# Substitutions at the interface of a nanobody and a Bacillaceae thioesterase

The starting design is a 124-residue nanobody (VHH) that rests its CDR2 and CDR3 loops on a mostly helical patch of its target, a thioesterase family protein from Bacillaceae. All structures and outcomes here are computed, not measured by experiment.

Target sequence: MNSVEMRKIYMDFHFVVDFDDVDYARVVYFGRYYTYAEKAEAHMLRQFGLSNKILCEEYNIGTPIVFSQCHYYQPARLEDQLVVKIQLHDLSEKGFSIHFEIYKEGNDSKLVSGKTDHRFININNFKSTRIPEDLYTKFSQIQKEVNNQW

Starting binder sequence: QVKLEESGGGLVQAGGSLRLSCAASERTSSNYATAWFRQAPGAEREFVAVINKLGTVAYYADSVKGRFTISRDNAKVTVYLQMNNLKREDTAVYFCAVNKDGVATPKEKYFDYWGQGTQVTVSS

Modelled complex:
Amino acid sequence: MNSVEMRKIYMDFHFVVDFDDVDYARVVYFGRYYTYAEKAEAHMLRQFGLSNKILCEEYNIGTPIVFSQCHYYQPARLEDQLVVKIQLHDLSEKGFSIHFEIYKEGNDSKLVSGKTDHRFININNFKSTRIPEDLYTKFSQIQKEVNNQW
Amino acid sequence: QVKLEESGGGLVQAGGSLRLSCAASERTSSNYATAWFRQAPGAEREFVAVINKLGTVAYYADSVKGRFTISRDNAKVTVYLQMNNLKREDTAVYFCAVNKDGVATPKEKYFDYWGQGTQVTVSS
């Protein structure tokens, strides 16, 4: 990887709130924000050549969430344009954390902040596993590159 | 179905430069990660470079680092491979390929659509 050009990377995930995200109170259902965070994480990983499929097929590794939390400041509504900003923290041989903040575009209003903690597991027996050095190096690079954009 | 068209190949002296282009037939290809692979006579096809859909992350094979640069034209759905300081071992057919899910991986098996290839020949 030629990392010199990596400083331009923003892993911000932009989307529009769809009808099926909205509940009877006409706001985004609180659980949907975790889905947005997971989509942003997938988007980030793809930029660096990783995906859940690759982790599974090439490494026999899964990264299930073992802890999650959200703080809700303001609601989002149908057809709002949102941005998910993420960082990768606490990388170790056993796992990592994704920290996320969700904003409404245009007003820079923070709607949600939260995190998900992930564990590396062997997908065949669901036990904790240590990741290979090349994968650790890739996650370490992601952590450095993504967090330096803040 | 996406068509990929490589261009820019040819004969060049060692130490020289060439720029390859990979043009896609559809605008939706802007969501793809794009890679170059090459195959020398009698050899297996090998990874050269890959760029993500944003044009912001690139990976290179060790044999080409510092000499080759992959880039993306945001105004056009075209990916370039700038090849500098060419060596005889760079002689090969160069293929562009895309991962339709935007995964910028160096692993050949994850690429969905392939071009027909363009010949690069480096002479002494």

Residues are numbered sequentially along each chain, not by an antibody scheme.

In the binder's CDR2, N52, L54 and V57 gather around target Q47, with N52 donating or accepting a hydrogen bond. Binder V57 and Y59 lie against target F48, and the tyrosine also hydrogen-bonds to that residue's backbone and touches target K138.

In CDR3, V103 sits on target R46 and G49, A104 forms a backbone-to-backbone hydrogen bond with target R46, and T105 meets target I54. Binder K107, K109 and Y110 engage the target's acidic pair, E57 and E58.

## Trial 1: V103Q

The V103Q variant has far lower predicted affinity than the running best, here the starting design. Valine fits against target R46 and G49, whereas the glutamine variant has no reliable placement. A longer, polar side chain may suit this close approach poorly.

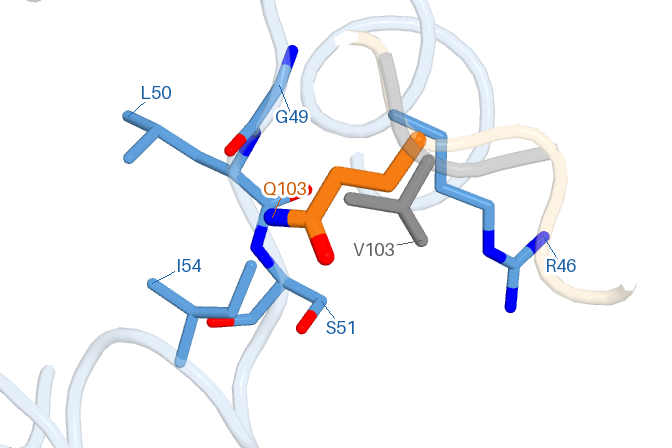
V103Q overlaid on the earlier pose near target R46, G49 and I54, with the old side chain gray, the new one orange and target residues blue. Each close-up shows one of several predicted models, with close polar atoms joined by dashes; the description keeps to bonds found in a majority of the models.

## Trial 2: L54M, T56D and D101Y

The binder bearing these substitutions is predicted to fall far short of the running best. Originally, L54 contacts target Q47, while T56 and D101 only graze target M6 and R46, respectively. The variant's position is uncertain, so its contacts cannot explain the loss.

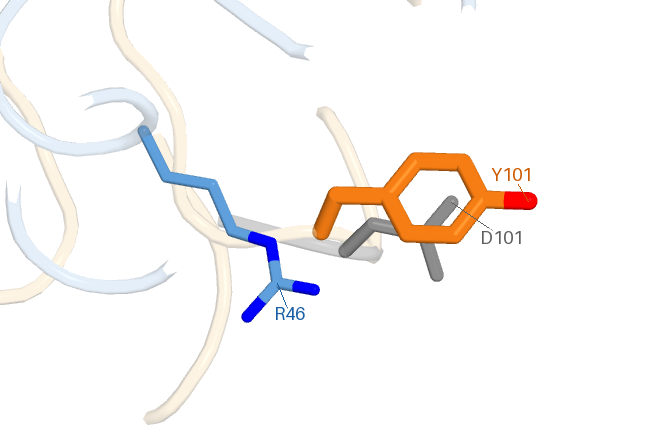
D101Y overlaid on the earlier pose beside target R46.

## Trial 3: L54Y, T56P and Y110S

With these substitutions in place, the modelled binder appears to underperform the running best by a wide margin. Binder Y110 normally covers target I54 and hydrogen-bonds to target E57 and E58. Serine is probably too short to do both, but no dependable pose emerges, and the CDR2 changes may also contribute.

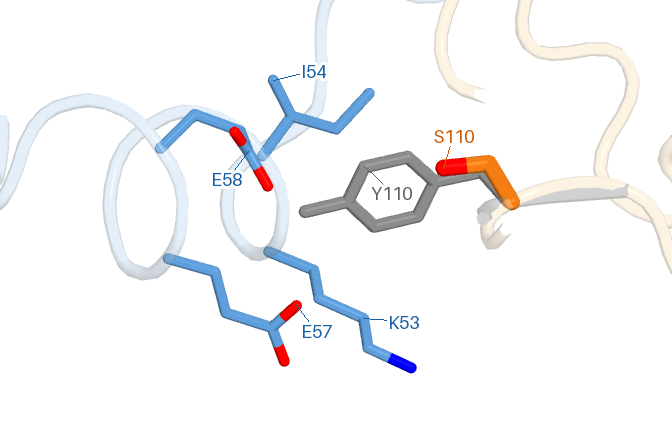
Y110S overlaid on the earlier pose near target I54, E57 and E58.

## Trial 4: L54N, T56Q and T105Q

This variant's predicted grip on the target loosens greatly. Amides replace the leucine on target Q47, the threonine near target M6 and the threonine on target I54. Poorer nonpolar packing is a plausible cause, though the new contacts cannot be established.

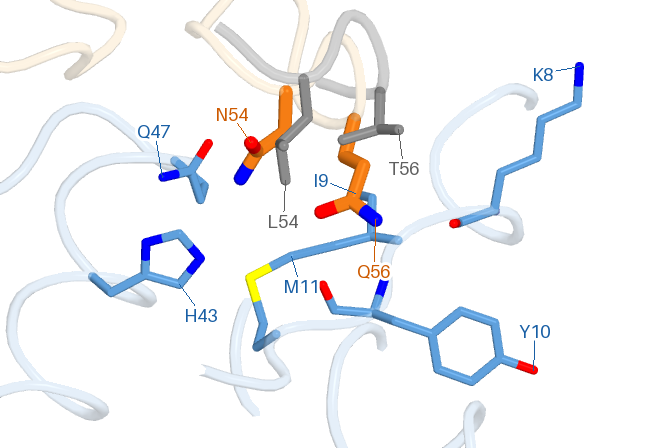
T56Q and L54N overlaid on the earlier pose near target Y10, H43 and Q47.

## Trial 5: A58P, K107H and Y110W

This variant is predicted to bind far less strongly. Binder A58 has no steady contact, but K107 forms a salt bridge with target E58, and Y110 hydrogen-bonds to both glutamates. Mostly neutral histidine and hydroxyl-free tryptophan may serve this acidic patch badly, and proline could distort CDR2. No clear pose distinguishes these possibilities.

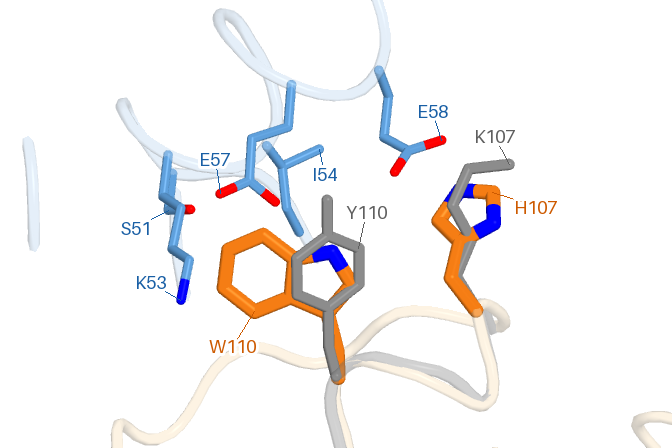
Y110W and K107H overlaid on the earlier pose near target I54, E57 and E58.

## Trial 6: L54H, Y59I and G102W

Introducing these substitutions is expected to lower binding sharply. They alter the contacts with target Q47 and F48 and put a large ring where glycine skims target R46. Crowding is possible, but the complex is too uncertain to assign a cause.

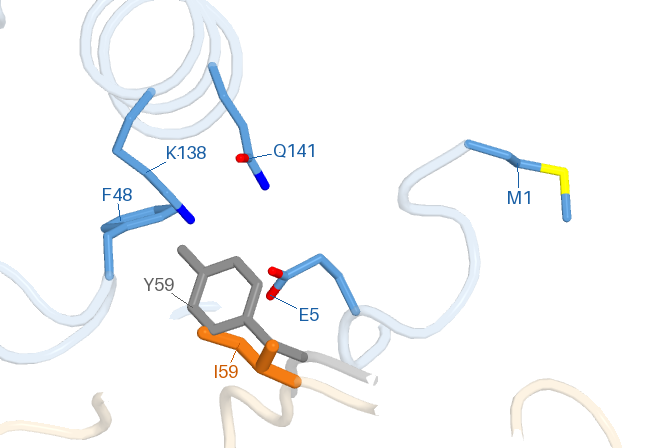
Y59I with target F48, K138 and Q141.

## Trial 7: L54R, A58S and Y59S

Predicted affinity decreases greatly relative to the running best. Binder R54 lies against target Y10 in place of Q47, and position 58 still makes no lasting contact. Binder S59 loses the tyrosine's hold on target F48 and K138. Either contact change could account for the drop.

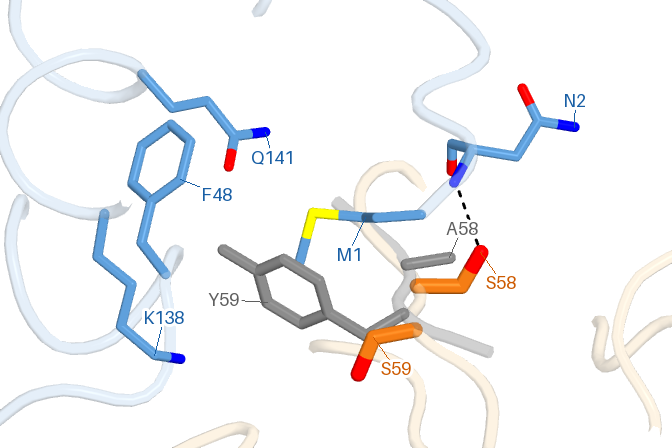
Y59S and A58S with target F48, K138 and Q141.

## Trial 8: T105W

The binder bearing T105W performs far below the running best in the prediction. Threonine nestles against target I54, while the tryptophan variant finds no convincing orientation. The indole is probably too bulky for this site.

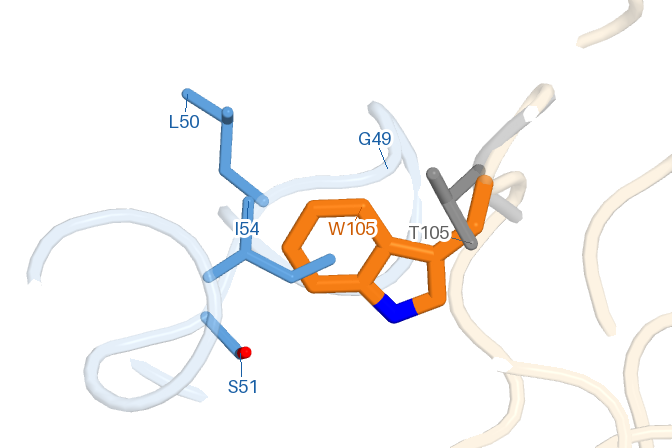
T105W overlaid on the earlier pose near target G49, L50, S51 and I54.

## Trial 9: V57P, D101E and G102N

With these substitutions, the modelled binder appears much weaker than the running best. Binder V57 originally touches target Q47 and F48, while D101 and G102 brush target R46. Adding proline and removing glycine may reshape both loops, although there is no trustworthy pose to confirm this.

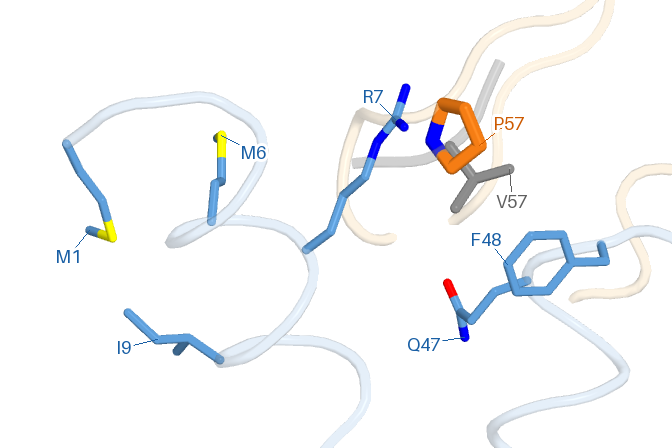
V57P with target M6, Q47 and F48.

## Trial 10: A58K, Y59F and Y110F

The computed grip of this variant loosens drastically, and its placement is unresolved. Both phenylalanines keep a ring but lack the hydroxyl available for hydrogen bonds to the target's F48 backbone or to its E57 and E58. Those losses may matter, but so may the lysine at a position previously without steady contact.

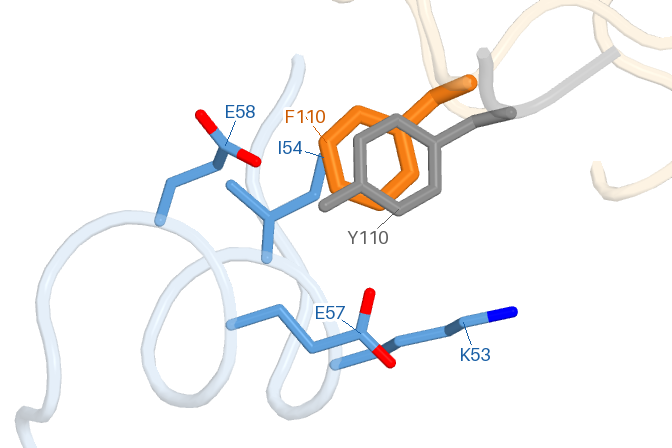
Y110F with target I54, E57 and E58.

## Trial 11: Y59Q

The Y59Q variant is predicted to bind about as strongly as the running best. Glutamine gives up tyrosine's packing and its hydrogen bond to target F48, but gains a hydrogen bond to target K138. The exchange seems roughly even, suggesting that the ring is dispensable. The substitution is not carried forward.

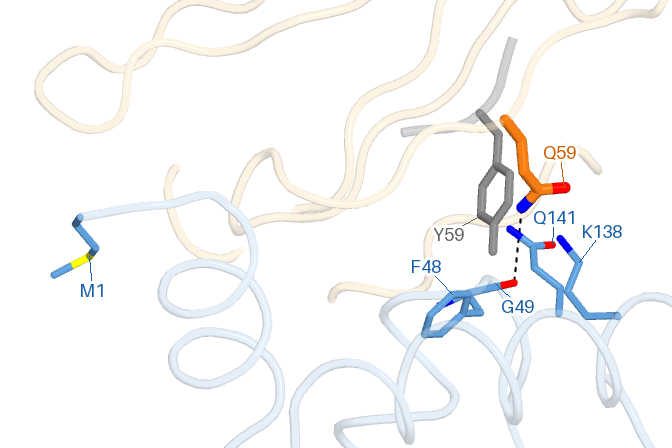
Y59Q with target F48, K138 and Q141.

## Trial 12: A104I

Introducing A104I is expected to lower binding severely. Alanine pairs its backbone with that of target R46, and the variant cannot be placed with confidence. A larger, β-branched side chain may prevent the two backbones from approaching closely.

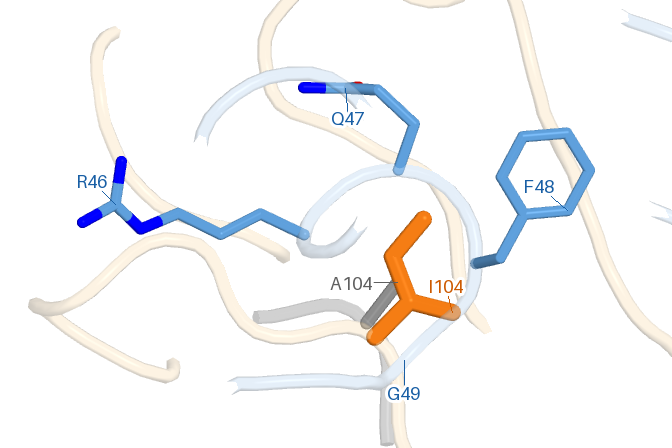
A104I with target R46, Q47, F48 and G49.

## Trial 13: Y59M

Y59M decreases predicted affinity relative to the running best, still the starting design. Methionine only grazes target F48 and G49, losing tyrosine's packing and hydrogen bond. Comparison with glutamine suggests that this position benefits from a polar group able to reach the target.

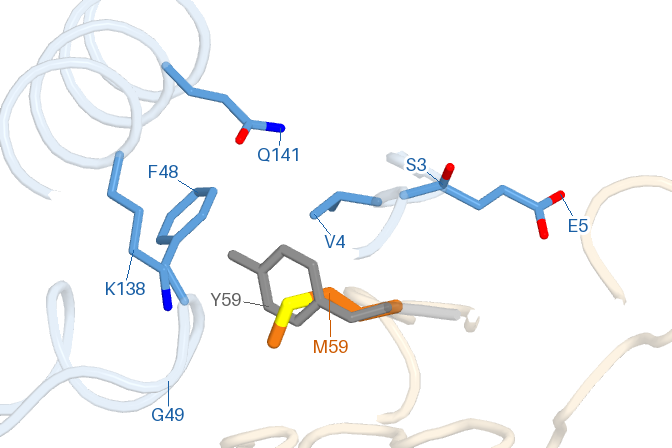
Y59M with target F48, G49, K138 and Q141.

## Trial 14: L54F

The binder bearing L54F is predicted to outperform the running best. Phenylalanine retains leucine's contact with target Q47 and extends to target H43. Its broad ring plausibly adds enough packing to outweigh the loss of binder N52's hydrogen bond to target Q47. The earlier rings here, tyrosine and histidine, came with other substitutions and cannot be judged alone. L54F is carried forward as the running best.

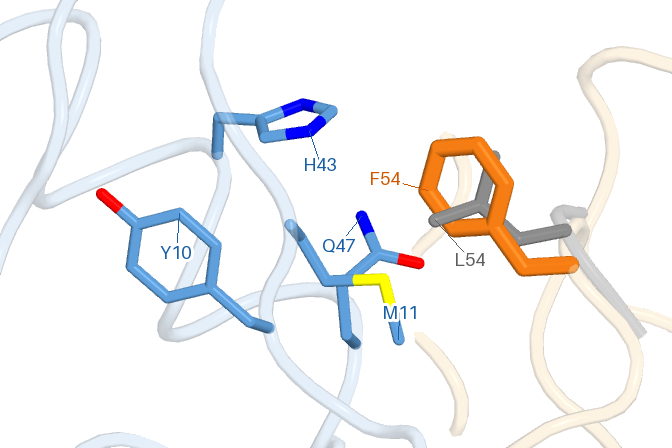
L54F with target Y10, M11, H43 and Q47.

## Trial 15: T105W

With T105W added to the L54F design, the modelled binder appears to trail the running best by far. Threonine now contacts target G49 as well as I54, and tryptophan again leaves no credible pose. The repeated result supports a size limit here, and the substitution is dropped.

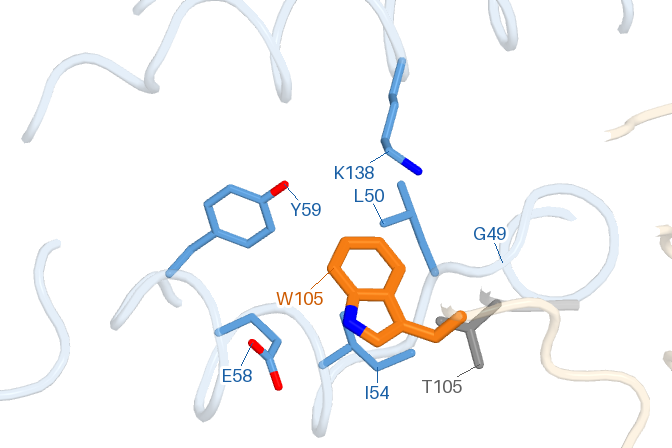
T105W with target G49, L50, I54 and E58.

## Trial 16: K53S, T105V and P106E

The predicted grip of this variant tightens relative to the L54F design. Binder E106 forms a salt bridge with target K138, where proline had no steady contact. Binder V105, close to threonine in size, preserves the packing on target G49 and I54. Binder S53 brushes only target Q47, whereas lysine also grazed target H43.

Elsewhere, binder N52 regains its hydrogen bond to target Q47, and binder Y59 loses its bond to the target's F48 backbone. The salt bridge is an attractive explanation for the gain, but no variant isolates it. All three substitutions are kept.

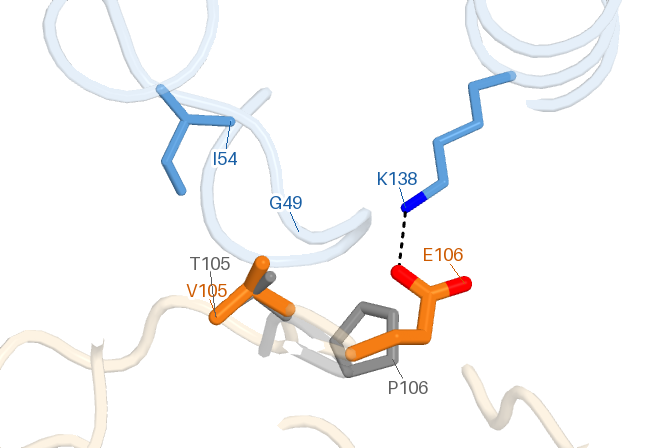
T105V and P106E with target G49, I54 and K138.

## The design with K53S, L54F, T105V and P106E

The overall best design carries these four substitutions and is predicted to bind far better than the start, with a confidently modelled interface. In this complex, binder F54 and T56 also rest on target Y10, and binder Y59 hydrogen-bonds to target Q141.

Final binder sequence: QVKLEESGGGLVQAGGSLRLSCAASERTSSNYATAWFRQAPGAEREFVAVINSFGTVAYYADSVKGRFTISRDNAKVTVYLQMNNLKREDTAVYFCAVNKDGVAVEKEKYFDYWGQGTQVTVSS

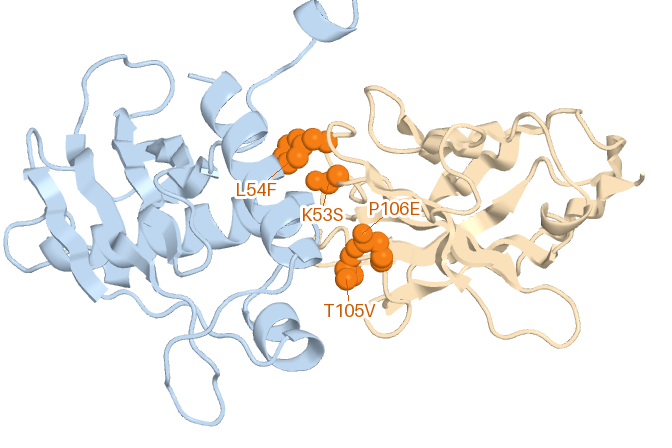
The whole final complex, with the target pale blue, the binder pale orange and the substituted side chains as orange spheres.

## What this target wants from a binder

In CDR2, the predictions favor phenylalanine at 54 against target Y10, H43 and Q47, supported by binder N52 and V57. At 59, they favor a long hydrogen-bonding side chain, tyrosine or glutamine, over methionine.

In CDR3, they favor compact residues against target R46, G49 and I54: valine at 103, alanine at 104, and threonine or valine at 105. Complementary charges follow, with binder E106 facing target K138, and binder K107 and K109 joining Y110 at the target's acidic pair.

The clearest substitutions to avoid are V103Q, A104I and T105W. Replacing binder K107 or Y110, or adding proline to CDR2, also accompanies large predicted losses, though only in combination with other changes.